# Reshaping a helical minibinder for a small secreted Micrococcaceae protein

The starting design is a 79-residue minibinder that lays two helices against its target, a small secreted protein from Micrococcaceae, or possibly one domain of it. All structures and binding changes described here are computational predictions, not experimental observations.

Target sequence: MKAFTNTRRPGARLIAGLSMVGLAGALLTGCSGDNNPDGKLCDDATKALKDAGIEKPTEVLQIEDSAKMSKLGQDLKAAAENSKSDLAEPVNLLGKSAELAAKVKEDPSNADQLKSEMDEIGEQLRDEDNGEKAKELSKKCDAFKN

Starting binder sequence: KKKKKKKKKKKKKKKKKKKIEKKLEKIIEKELKKLVKKIKKAMKENENPSMVQYAMEALKRYLKFLQSQAKFLLKMIEN

In silico complex, binder last:
Amino acid sequence: MKAFTNTRRPGARLIAGLSMVGLAGALLTGCSGDNNPDGKLCDDATKALKDAGIEKPTEVLQIEDSAKMSKLGQDLKAAAENSKSDLAEPVNLLGKSAELAAKVKEDPSNADQLKSEMDEIGEQLRDEDNGEKAKELSKKCDAFKN
Amino acid sequence: KKKKKKKKKKKKKKKKKKKIEKKLEKIIEKELKKLVKKIKKAMKENENPSMVQYAMEALKRYLKFLQSQAKFLLKMIEN
Repeated sequence: MKAFTNTRRPGARLIAGLSMVGLAGALLTGCSGDNNPDGKLCDDATKALKDAGIEKPTEVLQIEDSAKMSKLGQDLKAAAENSKSDLAEPVNLLGKSAELAAKVKEDPSNADQLKSEMDEIGEQLRDEDNGEKAKELSKKCDAFKN
Repeated sequence: KKKKKKKKKKKKKKKKKKKIEKKLEKIIEKELKKLVKKIKKAMKENENPSMVQYAMEALKRYLKFLQSQAKFLLKMIEN
């Protein structure tokens, strides 16, 4: 009888397994990603789109389920945050704009409370540098091609 | 031959982009109509005229945001 005084560290085994899989997963894609950060960004963004039930970023506005749109936004932001690509910001903006749209879709009164965020994200979406990065991403990522 | 093929491919991409642009505009219109309906329904229960003006201003801001998002999405396929 010993298992439960335990400070037995739940685990070194459980934590090691999860930690290694998570880190190894990122590093294995990241071995490609550190040498090919644009490819990793594209793969992560493509997965986020597929998890939301769509194939192309132009389909984001067709998502009727605000919870799906919100999760897509979170996944895209995470993909950008975890990326070393110079092209991450278009993916970040797609995520931020999807989250904002999801909040308004869920409750239209959020549009009033999100005025500053709409203006800020809208300005970033209209920024020429971000637009040029978006075009470059579309050249390198099949999910973003026409 | 090569010149002709390149020009034809560019024209096809331009038509495809325009088609997607019209689809996005239609989706934005549909979304705004839904929001207007929700506001009208809430107003029948509240009957506050100054809330109508306030809600419409918020929708105008949201429209500008959606249009910015749509233009950004079109740049992602422009190439």

The binder's first helix runs past target Thr58, Leu61 and Pro108, forming salt bridges with Glu64 and Lys105. Its second helix stretches from target Asp112, across a largely nonpolar surface, to Phe144 and Asn146. Each variant makes one or two swaps in the current lead, the best design so far, and is compared with it.

## Tyr62Leu/Ile77Val

What happens when two side chains on the binder's second helix shrink?

Prediction: Affinity falls sharply, and the starting design remains the current lead. Binder Tyr62 originally rests against target Ala101, Val104 and Met118, while Ile77 touches target Thr58 and Asn146. The variant cannot be placed reliably, so its contacts are unknown. Lost nonpolar contact is a plausible cause, but neither swap can be singled out here.

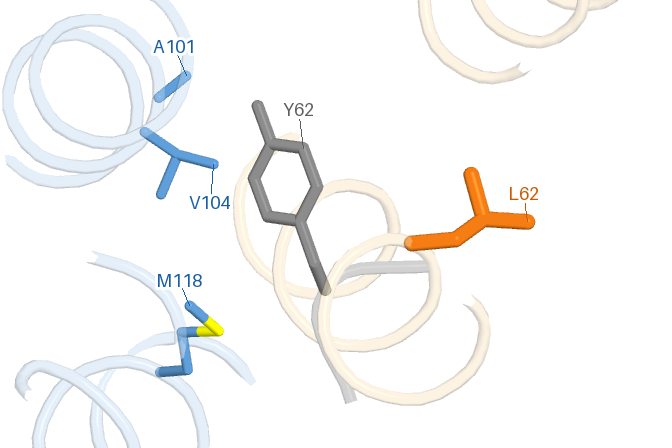
Tyr62Leu laid onto the starting design's pose near target Ala101, Val104 and Met118, with the old side chain gray, the new one orange and target residues blue. These views use one predicted model apiece and draw its polar contacts as dashes; the text goes by what most predictions agree on, which may be fewer bonds.

## Lys30Asn/Lys34Glu

How does replacing two lysines on the first helix affect binding?

Prediction: Affinity stays about level, and the swaps are not kept. Binder position 30 has no lasting target contact with either residue. Lys34 pairs with target Glu64, and glutamate gives up that salt bridge. The pair seems to contribute little, as is common for charges exposed to water.

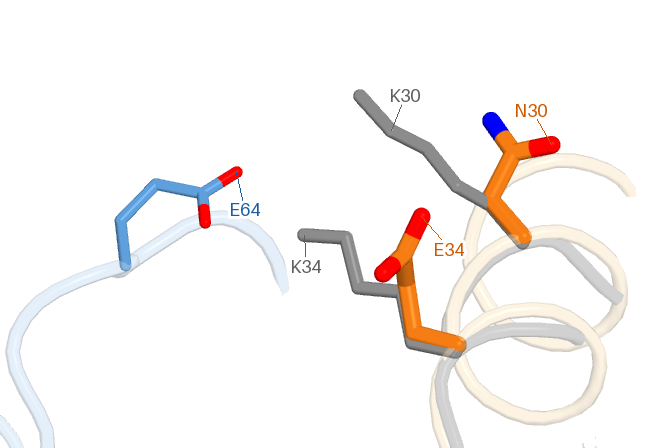
Lys34Glu and Lys30Asn, shown with target Glu64.

## Met51Lys

What does a positive charge do early in the second helix?

Prediction: Affinity is essentially unchanged, so the current lead stands. Neither methionine nor lysine at binder position 51 holds a steady contact with the target. Nearby, binder Tyr54 loses its hydrogen bond to target Asp112, at no apparent cost.

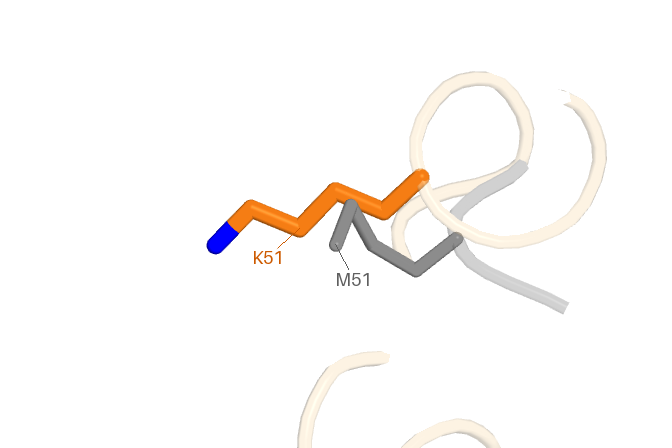
Met51Lys, with no target residue close enough to be drawn.

## Tyr54Arg

How does arginine compare with tyrosine at binder position 54?

Prediction: Affinity rises, and this variant becomes the current lead. Tyr54 lies against target Asp112 and hydrogen-bonds to it, whereas Arg54 forms a salt bridge with it. Arginine can both donate hydrogen bonds and offset a carboxylate's charge, which probably makes it the better partner.

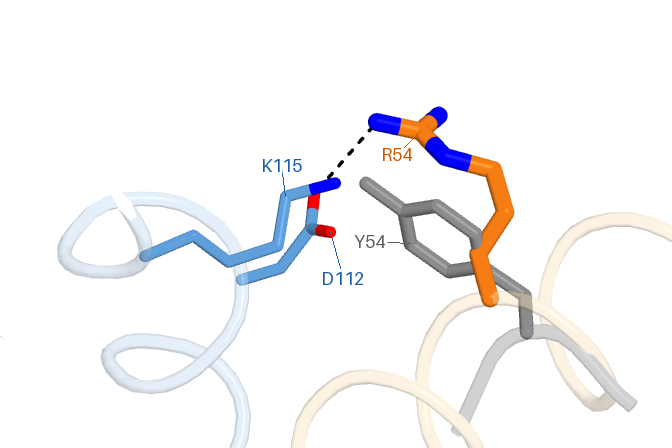
Tyr54Arg beside target Asp112 and Lys115.

## Met51Lys/Glu78Asp

What if Met51Lys is combined with a shorter acid near the binder's C-terminus?

Prediction: Affinity rises, and both swaps join Arg54 in the current lead. Binder Glu78, which initially paired with target Lys135, has no stable contact once Arg54 is present; Asp78 touches target Lys145. Lys51 still finds no regular partner. Elsewhere, binder Leu24, Phe72 and Met76 gain contact with target Thr58, Leu94 and Ser138, respectively, while Gln69 loses its hydrogen bond to target Ser97. The earlier neutral result for Met51Lys hints at a role for Asp78, but that test lacked Arg54, so the credit stays with the pair.

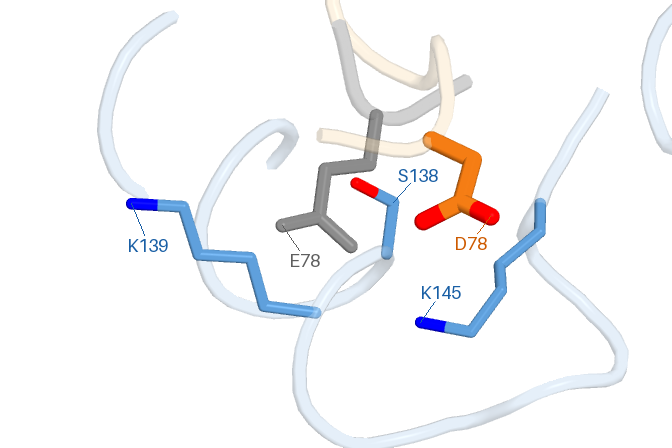
Glu78Asp among target Ser138, Lys139 and Lys145.

## Glu31Lys/Tyr62Glu

What follows from reversing a charge on one helix and adding an acid to the other?

Prediction: Affinity falls, and both swaps are dropped. Binder Glu31 forms a salt bridge with target Lys105, but Lys31 sets like charges side by side. Binder Tyr62 covers target Leu100, Ala101, Val104 and Met118, of which Glu62 reaches only Val104. The first helix also loses contacts with target Thr58, Glu64 and Pro108. Charge repulsion and a poorly covered nonpolar patch could each contribute.

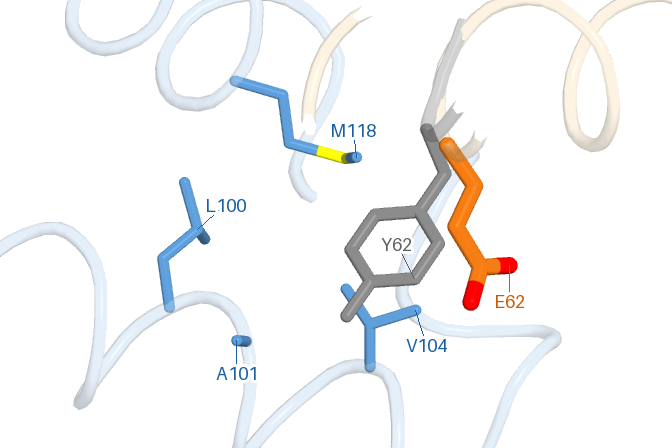
Tyr62Glu with target Leu100, Ala101, Val104 and Met118.

## Leu24His

What difference does a polar ring make at binder position 24?

Prediction: Affinity holds about steady, and leucine stays. Leu24 touches target Thr58. His24 keeps that contact, hydrogen-bonds to the Thr58 backbone and reaches target Leu61. Meanwhile, the second helix loses contacts with target Leu94 and Ala134 and gains others with Ser97 and Thr58, so the changes may cancel.

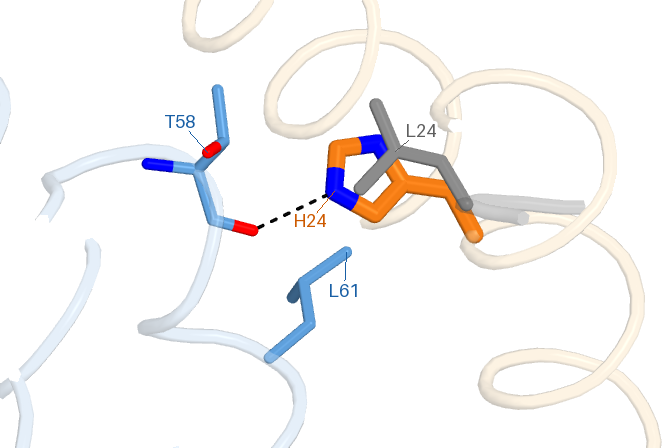
Leu24His next to target Thr58 and Leu61.

## Lys34Ile/Lys64Gly

What is the effect of removing one positive charge from each helix?

Prediction: Affinity hardly moves, and neither swap is adopted. Ile34 gives up the binder's salt bridge to target Glu64. Gly64 removes a binder lysine that sits close to the like-charged target Arg126, though binder Ser68 also stops resting against that arginine. The effects may offset each other, or all may be small.

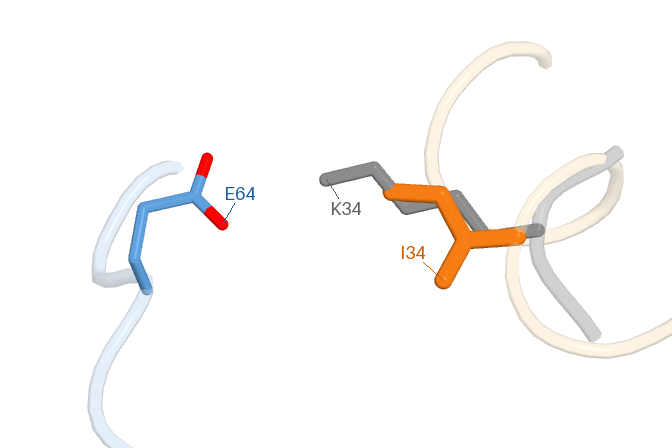
Lys34Ile, shown with target Glu64.

## Leu24Phe/Asn79Glu

How does the binder fare with an aromatic ring at position 24 and an acid at its tip?

Prediction: Affinity falls, leaving the current lead in place. Binder Phe24 adds target Leu61 to the Thr58 contact that leucine makes. Binder Asn79 rests against target Lys139, which Glu79 only grazes despite its opposite charge. Binder Phe72, Leu73 and Met76 all lose touch with target Leu94, although Lys75 gains a salt bridge to target Glu128. These mixed changes do not reveal which swap is responsible.

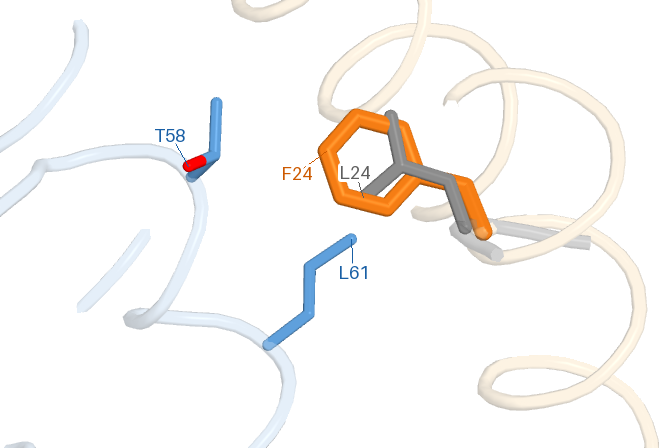
Leu24Phe next to target Thr58 and Leu61.

## Ala58Lys

What happens when a small residue on the second helix becomes long and charged?

Prediction: Affinity falls steeply, so alanine is retained. Binder Ala58 sits against target Ala111 and Asp112. Lys58 keeps both contacts and adds a salt bridge to Asp112, which makes the result hard to explain from local contacts alone. Farther along, the helix loses contact with target Leu94. Lysine may be too bulky for this close approach, or may compete with binder Arg54 for the same aspartate.

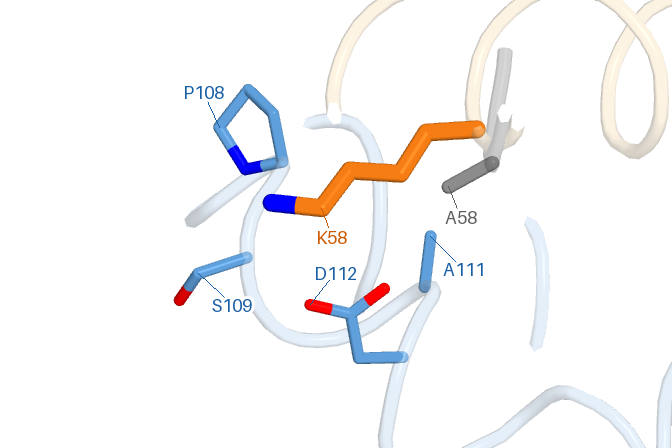
Ala58Lys near target Pro108, Ser109, Ala111 and Asp112.

## Phe72Gln

How does a polar amide compare with the ring at binder position 72?

Prediction: Affinity drops by a wide margin, and the swap is rejected. Phe72 nestles among target Pro90, Leu93, Leu94, Leu125, Asn130 and Ala134. With glutamine, no trustworthy binding arrangement emerges, so new contacts cannot be described. The ring probably anchors the helix in a mostly nonpolar pocket that a smaller, polar side chain fills poorly.

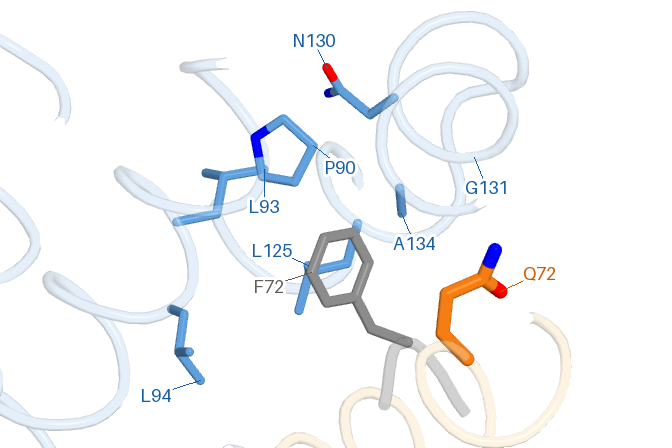
Phe72Gln amid target Pro90, Leu93, Leu94, Leu125, Asn130, Gly131 and Ala134.

## Ile20Val/Leu73Ile

What do two conservative nonpolar swaps change?

Prediction: Affinity is much the same, and the current lead carries on. Binder Ile20 touches target Asn146, while Val20 touches Thr58 instead. Binder Ile73 keeps leucine's contacts with target Pro57, Thr58, Leu61 and Leu94 but lacks its backbone hydrogen bond to Asn146. Similar nonpolar coverage appears to be enough.

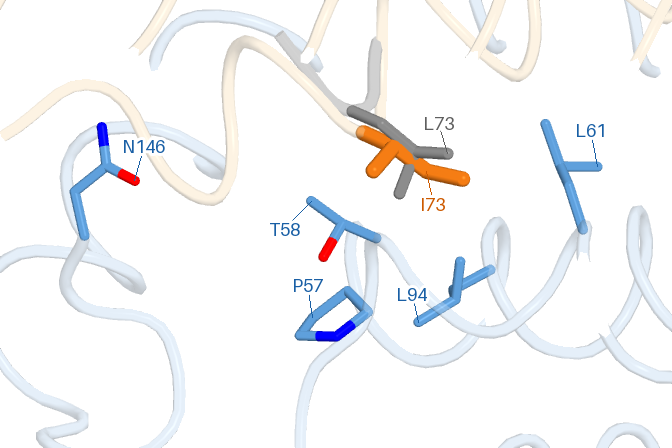
Leu73Ile with target Pro57, Thr58, Leu61, Leu94 and Asn146.

## Leu73Met

What about a flexible, unbranched side chain at binder position 73?

Prediction: Affinity shows no clear shift, so Leu73 remains. Methionine still meets target Pro57 and Thr58 but loses Leu61, Leu94 and the backbone hydrogen bond to Asn146. Together with the isoleucine result, this suggests that the site accepts several nonpolar shapes.

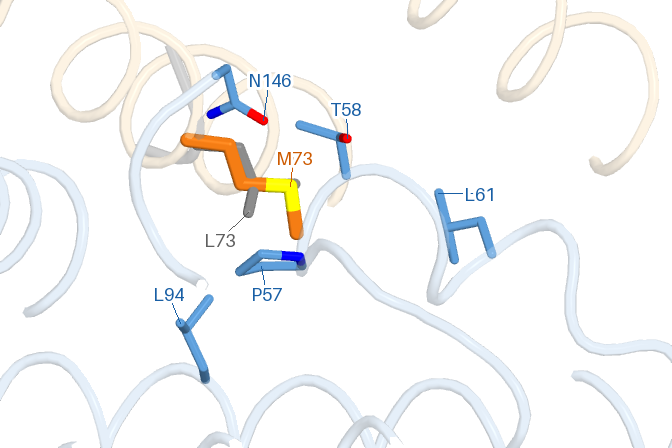
Leu73Met with target Pro57, Thr58, Leu61, Leu94 and Asn146.

## Glu31Lys/Asn79Gln

How does the charge reversal at position 31 fare alongside a longer terminal amide?

Prediction: Affinity falls, and the variant is set aside. Binder Lys31 touches target Leu61 and hydrogen-bonds to its backbone, but again replaces the salt bridge to target Lys105 with a like-charge encounter. Binder Gln79 trades asparagine's contact with target Lys139 for glancing ones with Lys135, Ser138, Lys139 and Lys145. Both Lys31 variants lower predicted affinity, as do both variants that replace Asn79, so either swap could matter.

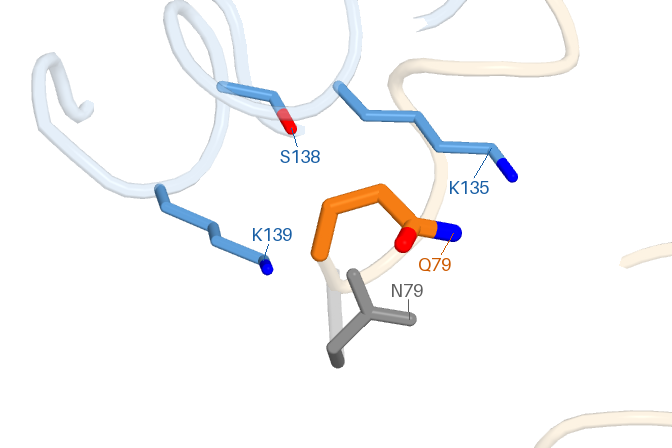
Asn79Gln near target Lys135, Ser138 and Lys139.

## Ile27Val

What does trimming one carbon from binder position 27 do?

Prediction: Affinity remains about where it was, and isoleucine is kept. Both side chains lie against target Leu61 and Gln62. Valine preserves the branched, nonpolar shape, so the extra carbon seems to add little.

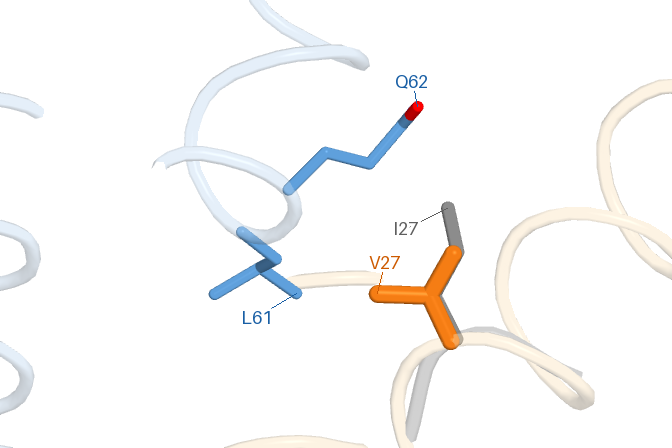
Ile27Val against target Leu61 and Gln62.

## Tyr62Leu

What does leucine at binder position 62 do on its own?

Prediction: Affinity falls heavily, and tyrosine stays. Tyr62 spans target Leu100, Ala101, Val104 and Met118, while Leu62 touches only Val104. This swap alone can therefore produce a large predicted loss like the one it shared with Ile77Val. Leucine and glutamate both cover less of the patch, suggesting that the ring's size and reach matter and that nonpolar character alone is not enough.

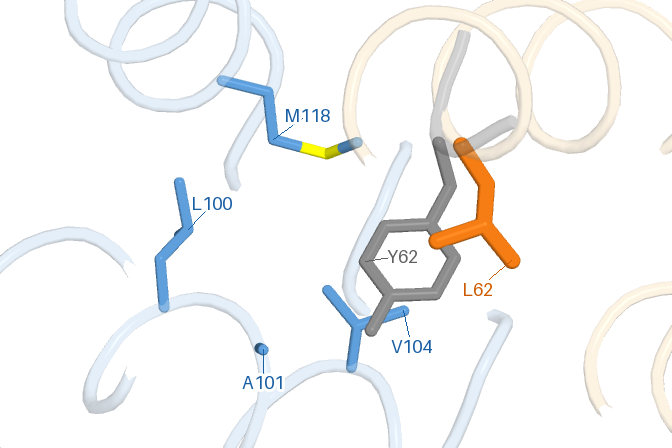
Tyr62Leu with target Leu100, Ala101, Val104 and Met118.

## Gln69Leu

What happens when a polar residue on the second helix turns nonpolar?

Prediction: Affinity rises, making this variant the current lead. Binder Gln69 touches target Leu61 and Ser97, with a hydrogen bond to Ser97 that comes and goes among variants. Leu69 lies against Ser97 and Leu125, and binder Ala55 gains contact with target Ser109. Leucine probably extends the nonpolar stripe between binder Phe65 and Phe72 and avoids the cost of burying an amide. Contacts with target Leu94 disappear here too, so their loss is an unlikely explanation for the earlier falls.

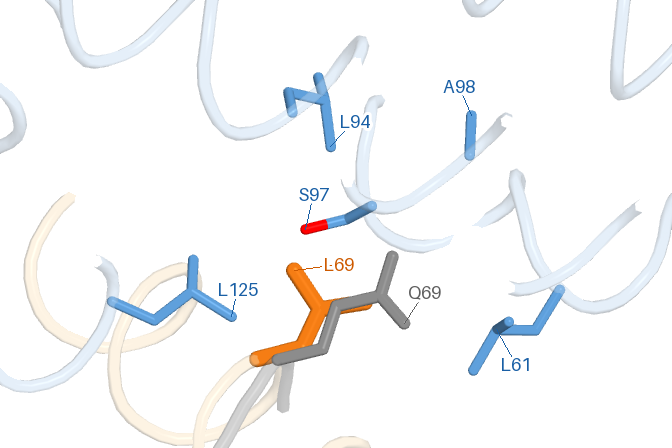
Gln69Leu among target Leu61, Leu94, Ser97, Ala98 and Leu125.

## The final design

The best design overall carries Met51Lys/Tyr54Arg/Gln69Leu/Glu78Asp. Its predicted affinity is far above that of the start, and its interface is modelled with confidence. Binder Lys51 now touches target Ser109 and hydrogen-bonds to Asn110, while Asp78 has no persistent target contact.

Final binder sequence: KKKKKKKKKKKKKKKKKKKIEKKLEKIIEKELKKLVKKIKKAMKENENPSKVQRAMEALKRYLKFLQSLAKFLLKMIDN

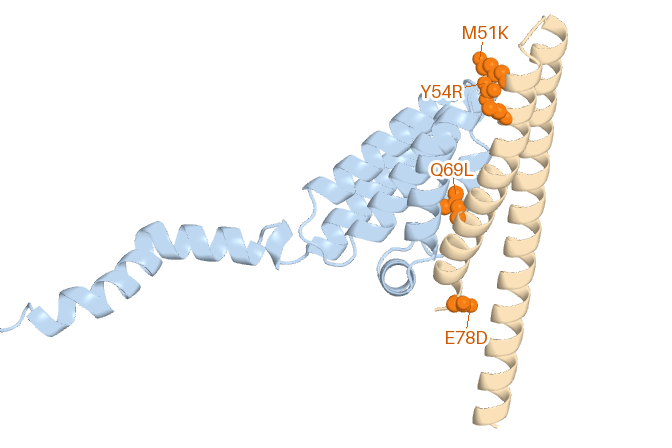
The whole final complex, with the target pale blue, the binder pale orange and the side chains that differ from the start as orange spheres.

## What does this target want from a binder?

The predictions favor a nonpolar stripe along the binder's second helix: an aromatic ring at 62 over target Ala101, Val104 and Met118, leucine at 69 against Ser97 and Leu125, and phenylalanine at 72 in the pocket around Pro90, Leu93 and Ala134. Binder Phe65 and Met76 also make broad contacts, though neither is varied.

Near target Asp112, the predictions favor arginine at binder position 54 and a small residue at 58. Binder Lys51 and Asp78 are supported only as a pair, and the case for keeping Glu31 and Asn79 also rests on paired swaps. Binder positions 20, 27 and 73 appear to tolerate similar nonpolar residues, and the salt bridge from Lys34 looks dispensable.

The predictions argue against shrinking the rings at binder positions 62 and 72, placing lysine at 58 and, less certainly, setting a positive charge opposite target Lys105.